The starting design is a nanobody that lies across the strands and a neighbouring helix of its target, a circadian clock KaiB family protein from Nocardioides sp. All structures and binding effects here come from computation, and experiments could tell a different story.

Target sequence: MNHDCAIEPGDQAEVSHQFRLFIAGASPRSARARNNLVRVCDDTVPGDYAIEVVDVLDQPDLAEDFSVLATPLVVRVTPLPPRRAVGDFTDLQRLAAAMDLYRLPQEESTT

Starting nanobody: QVKLQQSGGGLVQPGGSLRLSCAASESISGVNLTGWYRQAPGNQRELVATITSSGKTNYADSVKGRFTISRDNAKNTVYLQMNNLEPGDTAVYYCNLYAREDIGHFKSYWGQGTQVTVSS

This is the structural model for those sequences.
């Protein structure tokens, strides 16, 4: 079995948000990007996301196939259409906006 | 390690139909997402359709209404029914399993690819 447990049917059985994070080796920059992506997802879509980490040093052909020109690069694969952002994502609100992730409507802000 | 075996591609005239199949070597009943991607020469690989374990689907705008993704957990197989094919659908199609590796970590498994060619 390739994973510790199956996704259970029900309220939390499946995820709607799929992310692919491209990194180049183990580095503090790669770790920050991963941790910040997790933090944003936990804040905006808790329990409803999945992240695949792809090290372009291990899979250079896949990086070429997805046109990875800089790392770290996150791609929101689903929901469509896809969203992309480059960096280590230290500005969490900017990352959430780039990934079209939000918890509450802000339409009534008049200040 | 999950192995994916694809079948069903080929050459078809515009307006025609093909059905792609992707059989997994292990159960897919616990796999969160399965899907199809395609890559035409000179282009990046792009997502075409996904289906969740509960049967919820997502489609790229370019294929909505023409393509249907389905999964048969008993046969460990994912299908892509492609109708009303256009020359712009010409590409190598790849199936993808997006499976949990451990808590909070997921890994993609890719099929070998199958060529679909739509030409008049």
């Amino acid at each position: 079995m390739n994973h510790d447990c199956a996704i259970e049917p029900g309220d939390q059985a499946e995820v709607s948000h799929q992310f692919r994070l491209f990194i180049a080796g183990a580095s503090p920059r790669s770790a920050r990007a991963r941790n910040n992506l997790v933090r944003v997802c936990d804040d905006t879509v808790p329990g409803d996301y999945a992240i695949e980490v792809v090290d372009v040093l291990d899979q250079p052909d896949l990086a070429e196939d997805f046109s990875v020109l800089a790392t770290p690069l996150v791609v929101r694969v689903t929901p469509l259409p896809p969203r992309r952002a480059v960096g280590d994502f230290t500005d969490l609100q900017r990352l959430a906006a780039a990934m079209d992730l939000y918890r509450l409507p802000q339409e009534e802000s008049t200040t | 390690q999950v192995k994916l075996q694809q079948s069903g591609g080929g050459l078809v005239q515009p307006g025609g139909s093909l059905r792609l199949s992707c059989a997994a070597s292990e159960s897919i009943s616990g796999v969160n997402l399965t899907g199809w991607y395609r890559q035409a020469p000179g282009n990046q690989r792009e997502l075409v359709a996904t289906i969740t374990s509960s049967g919820k689907t997502n489609y790229a705008d370019s294929v909505k209404g023409r393509f249907t993704i389905s999964r048969d957990n008993a046969k460990n197989t994912v299908y892509l029914q492609m109708n009303n094919l256009e020359p712009g659908d010409t590409a190598v199609y790849y199936c993808n399993l997006y499976a949990r590796e451990d808590i909070g970590h997921f890994k993609s498994y890719w099929g070998q690819g199958t060529q679909v060619t739509v030409s008049s």

Residues are numbered sequentially along each chain, not by an antibody scheme. The nanobody's framework supplies much of the interface: Tyr37, Gln44, Arg45 and Trp110 gather around the target's Phe66, and Arg45 forms a salt bridge with the target's Asp65. In CDR2, Thr52 and Ser54 hydrogen bond to Glu14 on a target loop. In CDR3, Tyr98, Phe106 and Ser108 line the target strand that carries Ala50 and Glu52.

The first mutant puts aspartate in place of Ser54, whose side chain and backbone both hydrogen bond to the target's Glu14. It is predicted to bind more weakly than the starting design. Those bonds disappear, as does one from Tyr98 to the target's Ala50. The aspartate sits close to Glu14, so repulsion between the two negative charges probably adds to the cost.

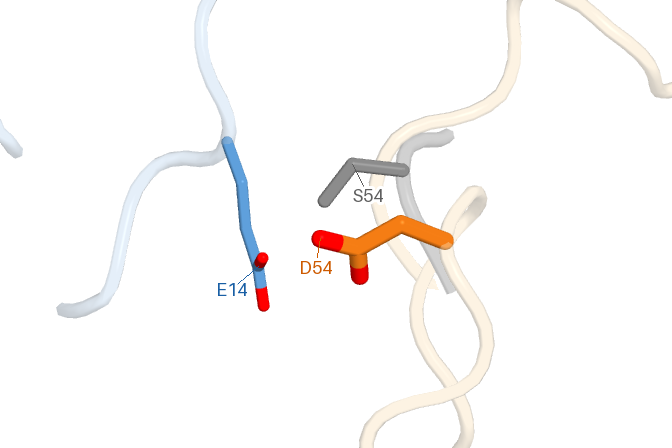
Aspartate in place of Ser54 beside the target's Glu14, with the old side chain in gray, the new one in orange and the target in blue. Dashes in these pictures mark polar contacts in a single prediction; the text follows the consensus of the predictions, so the two can differ.

Next comes glutamate in place of Thr52, which rests against the target's Glu14 and hydrogen bonds to it. Predicted affinity is far lower, and the nanobody can no longer be placed reliably on the target. A longer, negatively charged side chain plausibly both crowds and repels Glu14.

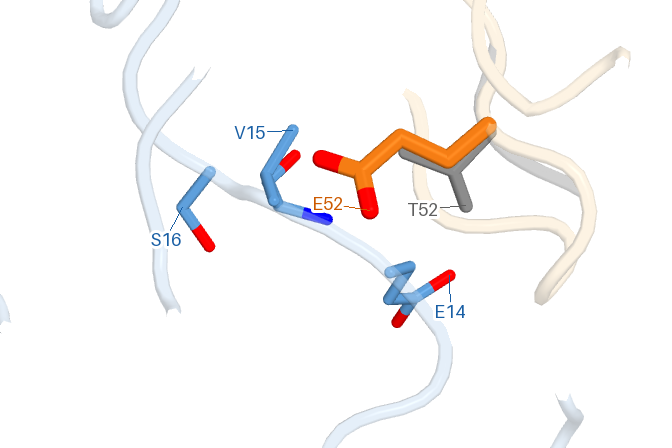
Glutamate in place of Thr52, overlaid on the earlier pose near the target's Glu14, Val15 and Ser16.

Further along CDR2, glutamate goes in place of Asn58, which only grazes the target's Leu80. This mutant is predicted to bind more tightly. The nanobody shifts, and the glutamate hydrogen bonds to the backbone of Leu80, probably because its extra length brings a good acceptor within reach of that loop. Glu58 is carried forward in the best design so far.

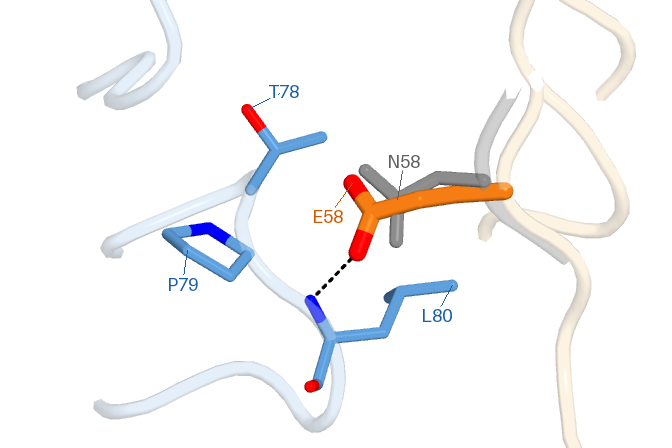
Glutamate in place of Asn58, with the target's Thr78, Pro79 and Leu80.

On that background, aspartate in place of His105 alters a CDR3 residue that brushes the target's Arg34 and Ile51. Predicted affinity is about the same, and the change is not kept. The binder's Asn32 gains a hydrogen bond to the backbone of the target's Val15, but the aspartate only skims Arg34, apparently too loosely for the opposite charges to help.

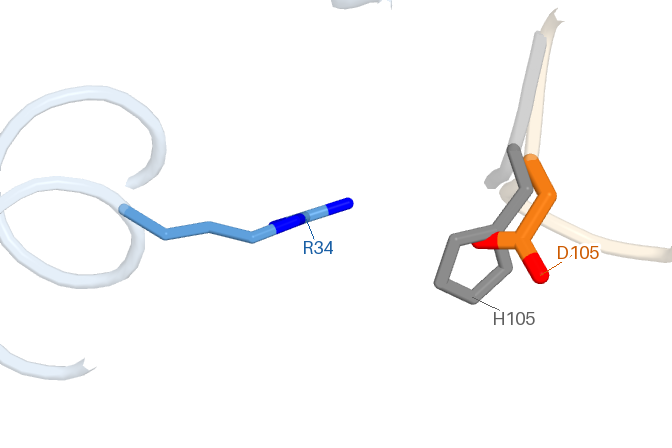
Aspartate in place of His105, near the target's Arg34.

A broader mutant has tyrosine in place of Val31, aspartate in place of Ser54, isoleucine in place of Tyr98 and asparagine in place of Phe106. Val31 has no lasting contact, Ser54 holds the target's Glu14, and both aromatic residues lie against the target's Glu52, with Tyr98 also bonding to the strands' backbone. The combination is expected to reduce affinity sharply. Asn106 gains a backbone bond to the target's Ile51, but Ile98 hardly reaches the target, the pose shifts and Thr52 loses hold of Glu14. Repulsion between Asp54 and that glutamate may again contribute.

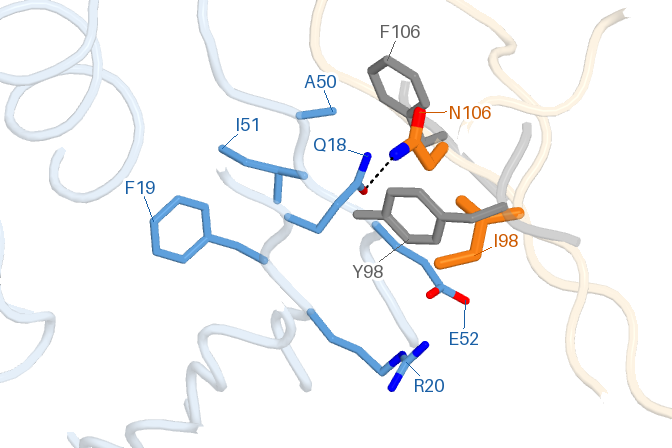
Asparagine in place of Phe106 and isoleucine in place of Tyr98, with target residues Gln18 to Arg20 and Ala50 to Glu52.

Isoleucine in place of Thr52 is paired with serine in place of Arg100. The threonine bonds to the target's Glu14, while the arginine only skirts its Glu8, Asp11 and Gln12. The pair underperforms badly in silico, leaving no dependable binding arrangement. Isoleucine, like glutamate earlier, lacks threonine's hydroxyl, which suggests that group matters, although losing the arginine could also count.

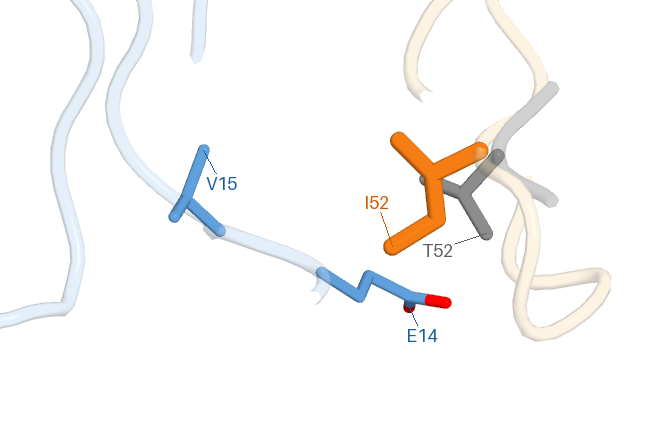
Isoleucine in place of Thr52, overlaid on the earlier pose beside the target's Glu14 and Val15.

With isoleucine in place of Phe106, the binder gives up a ring that lies on the target's Ala50 and Glu52. The change is predicted to be harmless but no improvement, so phenylalanine stays. Isoleucine covers the same residues plus the target's Ile51, suggesting that a nonpolar side chain here need not be aromatic.

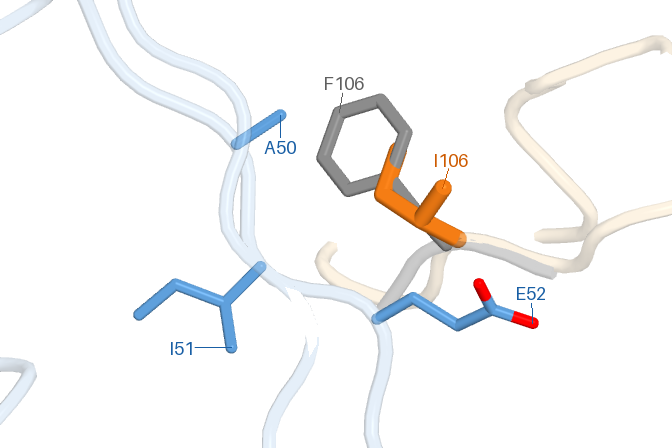
Isoleucine in place of Phe106, with the target's Ala50, Ile51 and Glu52.

Back in CDR2, phenylalanine goes in place of Thr50 and aspartate in place of Lys56. The threonine lightly touches the target's Thr78, and the lysine its Glu14 and Ser16. This mutant is predicted to bind much more weakly, with no trustworthy pose to inspect. The ring may be too bulky, or the new acid too near Glu14.

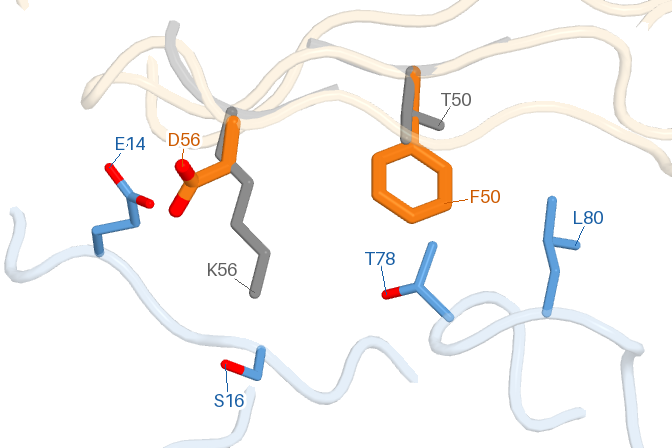
Phenylalanine in place of Thr50 and aspartate in place of Lys56, overlaid on the earlier pose with the target's Glu14, Ser16, Thr78 and Leu80.

Threonine in place of Ser108 adds a methyl group to a residue that hydrogen bonds to the target's Arg20 and Glu52. Predicted affinity is far lower. Threonine still bonds to Glu52 but loses Arg20, and the binder's Tyr98 loses its bond to the Glu52 backbone. There seems to be little room for a branched side chain in this polar network.

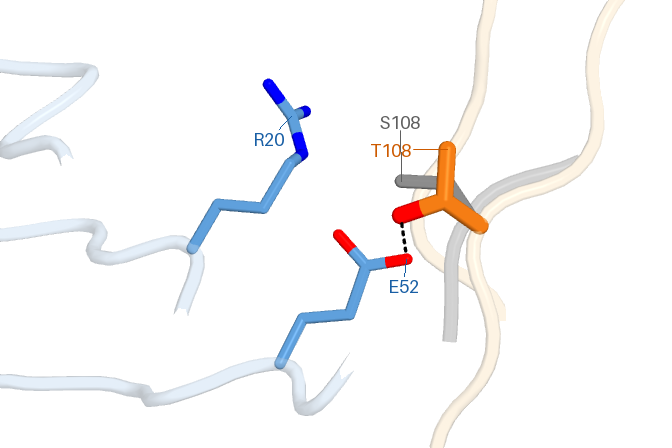
Threonine in place of Ser108, with the target's Arg20 and Glu52.

Another mutant combines glutamate in place of Thr52, glycine in place of His105, serine in place of Phe106 and histidine in place of Ser108. His105 is peripheral, but the others engage the target's Glu14, Arg20, Ala50 and Glu52. The set is predicted to be very harmful and yields no convincing complex. The change at Thr52 did that alone, so little can be concluded about its companions.

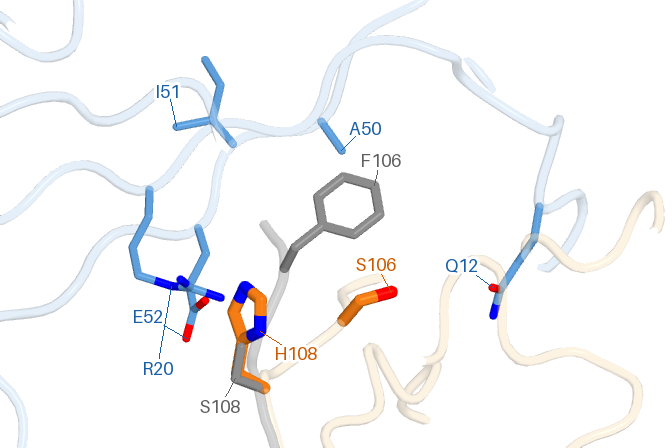
Serine in place of Phe106 and histidine in place of Ser108, overlaid on the earlier pose near the target's Arg20, Ala50 and Glu52.

Proline in place of Tyr59 comes with alanine in place of Tyr98. Tyr59 just reaches the target's Leu80, whereas Tyr98 leans on the target's Gln18 and Glu52 and bonds to its backbone at Phe19, Ala50 and Glu52. Predicted affinity is essentially unchanged, and neither change is kept. Alanine gives up nearly all those contacts, but the binder's Gly104 and Asn32 gain bonds to the target backbone at Ile51 and Val15, and Phe106 settles against Gln18. These gains may offset the loss.

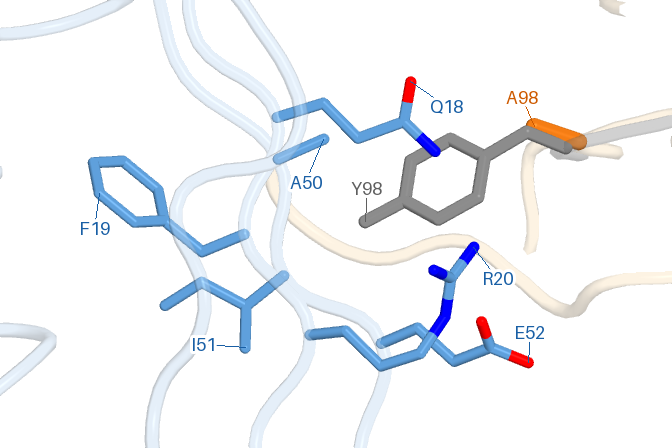
Alanine in place of Tyr98, with target residues Gln18 to Arg20 and Ala50 to Glu52.

The next mutant has aspartate in place of Asn32, tryptophan in place of both Tyr98 and Phe106, and asparagine in place of Ser108. Asn32 sits loosely by the target's Glu14 and its neighbours, and the other three all contact the target's Glu52. It is predicted to bind far more weakly, and its placement is uncertain. Three enlarged side chains may overcrowd the strand, and the added acid may repel Glu14.

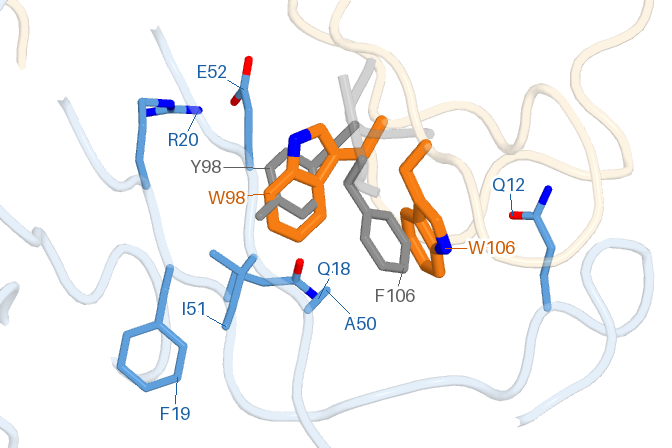
Tryptophan in place of Tyr98 and Phe106, overlaid on the earlier pose near the target's Gln18, Arg20, Ala50 and Glu52.

Tyrosine in place of Asn32 is then tried with arginine in place of Ile103. The asparagine makes glancing contacts with target residues Gln12 to Val15 and Gln18, and the isoleucine has no stable partner. Together the changes are expected to reduce affinity greatly. Tyr32 presses against the target's Glu14, and Arg103 grazes its Glu8. These contacts do not explain so large a drop.

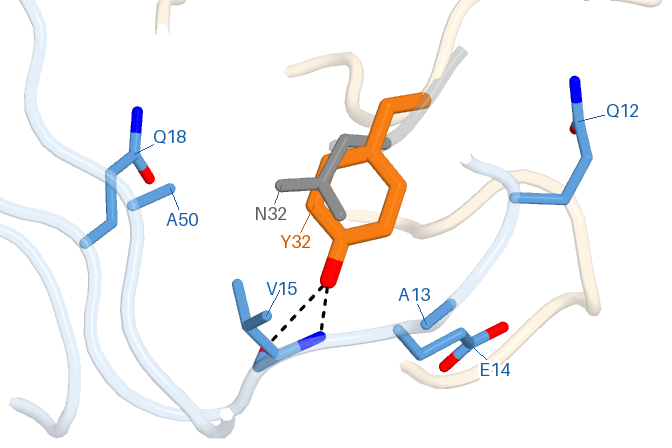
Tyrosine in place of Asn32, with target residues Gln12 to Val15, Gln18 and Ala50.

Threonine in place of Ser54 and lysine in place of Tyr98 alter two hydrogen bonding sites, one at the target's Glu14 and one on its strands. This mutant strongly underperforms in silico. The nanobody adopts a different pose, with Lys98 against the target's Ala13 and Thr54 faintly touching its Pro46. Disturbing both sites at once may undermine the original arrangement.

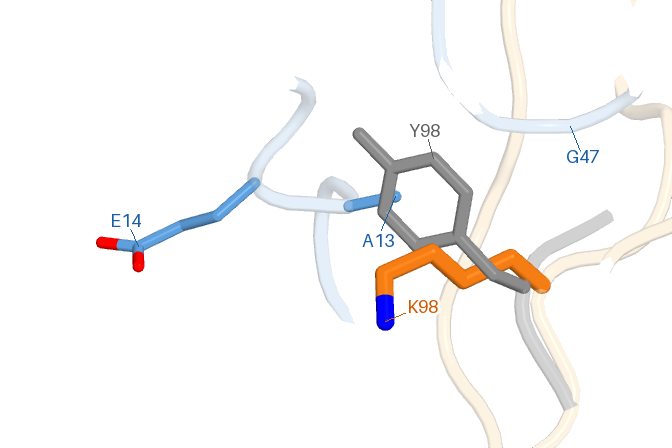
Lysine in place of Tyr98, with the earlier binder overlaid on the new pose near the target's Ala13, Glu14 and Gly47.

Next are glutamate in place of Ser53, valine in place of Tyr59, glutamine in place of Arg100 and serine in place of Phe106. The first three make only light contacts, around the target's Glu14, Leu80 and Gln12 respectively, while Phe106 covers its Ala50 and Glu52. Predicted affinity is lower. Ser106 makes a backbone bond to the target's Ile51, and the other new residues remain marginal. Lost nonpolar packing and another acid near Glu14 are both plausible causes.

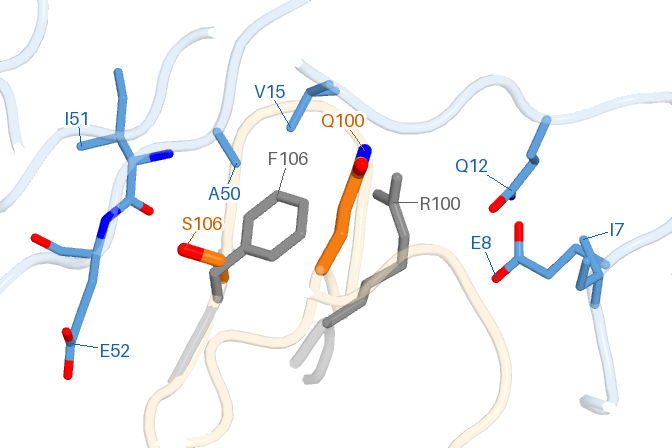
Serine in place of Phe106 and glutamine in place of Arg100, with target residues including Gln12, Val15, Ala50 and Ile51.

Lysine in place of Thr50 joins leucine in place of Ser54, tyrosine in place of Phe106 and aspartate in place of Ser108. Thr50 brushes the target's Thr78, Phe106 lies on its strand, and the serines bond to its Glu14, Arg20 and Glu52. The combination is predicted to be very harmful, and no reliable pose emerges. Removing both serine hydroxyls while putting an acid beside the target's Glu52 may be responsible.

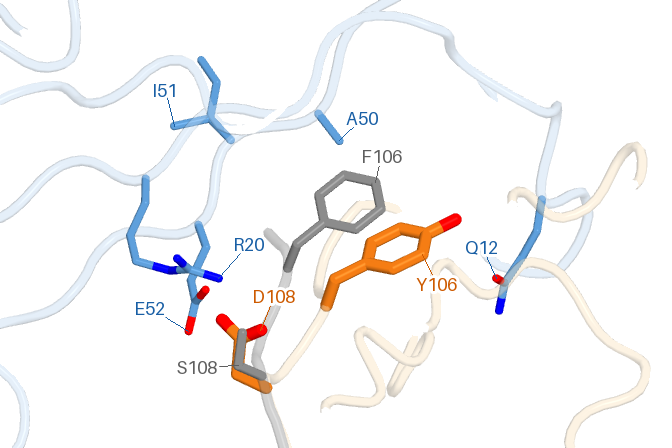
Tyrosine in place of Phe106 and aspartate in place of Ser108, overlaid on the earlier pose near the target's Arg20, Ala50 and Glu52.

Glycine in place of Ile103 and isoleucine in place of Gly104 effectively move a side chain one step along CDR3. Ile103 has no persistent contact, and Gly104 only just meets the target's Ile51. The swap is expected to enhance affinity. Ile104 nestles against the target's Val38 and Tyr49, and the backbones of Ile104 and Phe106 both bond to that of Ile51. The binder's Asn32 and Arg100 also gain bonds to the target backbone at Val15 and Ala13. The relocated side chain probably anchors the loop on a nonpolar patch, perhaps helped by glycine's flexibility. Both changes join Glu58 in the best design so far.

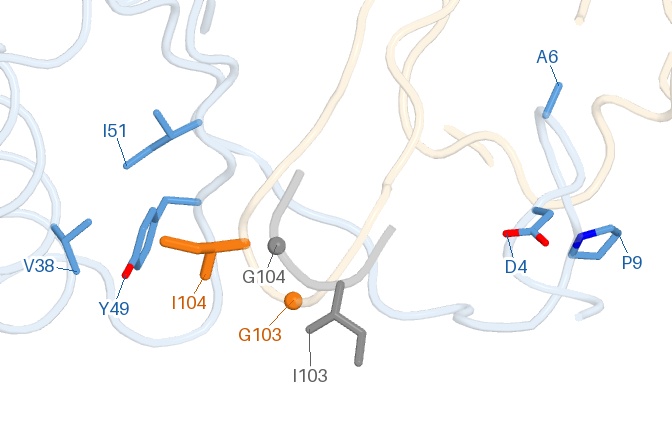
Isoleucine in place of Gly104 and glycine in place of Ile103, with target residues including Val38, Tyr49 and Ile51.

That design then receives isoleucine in place of Leu33, glycine in place of Ser54, arginine in place of Lys56 and phenylalanine in place of Tyr98. Leu33 and Tyr98 rest on the target's Gln18, with Tyr98 also bonding to the strands' backbone. Ser54 bonds to the target's Glu14, which Lys56 scarcely reaches. The mutant outperforms the best design so far in silico, and all four changes are kept. Arg56 forms a salt bridge with Glu14 and bonds to the backbone of the target's Val15, while Phe98 lies across its Gln18, Ala50 and Glu52. Ile33 and Gly54 make only faint contact, the binder's Asn32 and Ser53 lose hydrogen bonds, and Ile104 eases off the target's Val38. The arginine may outweigh these losses, though it is never tested alone.

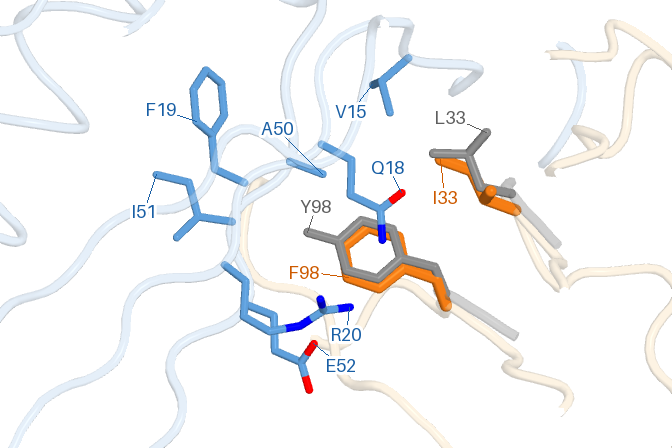
Phenylalanine in place of Tyr98 and isoleucine in place of Leu33, with target residues including Val15, Gln18, Ala50 and Glu52.

Arginine in place of Asp102 and leucine in place of His105 change one residue with no regular target contact and one that skims the target's Ile51. Predicted affinity stays about level, and neither is adopted. Arg102 finds no partner and Leu105 only brushes the target's Ile51 and Val53, so both probably lie too far out to matter.

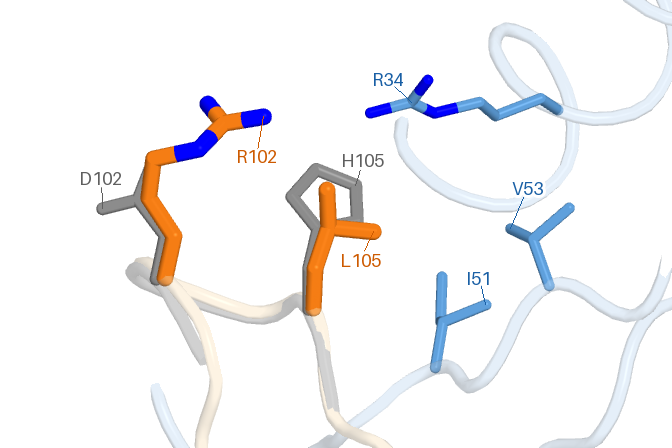
Leucine in place of His105 and arginine in place of Asp102, with the target's Arg34, Ile51 and Val53.

The best design overall carries Ile33, Gly54, Arg56, Glu58, Phe98, Gly103 and Ile104. It is predicted to bind far more tightly than the starting nanobody, and its interface is modelled with confidence.

Final nanobody: QVKLQQSGGGLVQPGGSLRLSCAASESISGVNITGWYRQAPGNQRELVATITSGGRTEYADSVKGRFTISRDNAKNTVYLQMNNLEPGDTAVYYCNLFAREDGIHFKSYWGQGTQVTVSS

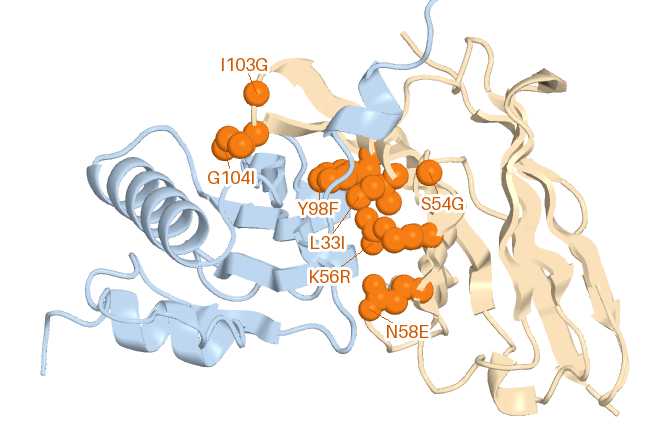
The whole final complex, with the target in pale blue, the nanobody in pale orange and the side chains that differ from the start as orange spheres.

For this target, the predictions favor a binder that holds both loops and runs CDR3 along the strand. In CDR2, that means the small hydroxyl side chain of Thr52 and the positive charge of Arg56 facing the target's Glu14, with an acceptor such as Glu58 reaching the backbone of its Leu80. In CDR3, it means a nonpolar Ile104 against the target's Tyr49, backbone pairing with its Ile51, phenylalanine or isoleucine at binder position 106, and a compact Ser108 beside the target's Glu52. Phenylalanine fits binder position 98, where tyrosine's hydroxyl appears dispensable. The framework contacts around the target's Asp65 and Phe66 remain in the final design, though no mutant tests them. The predictions argue against acidic side chains near the target's Glu14, against replacing the binder's Thr52, and against adding even a methyl group to its Ser108.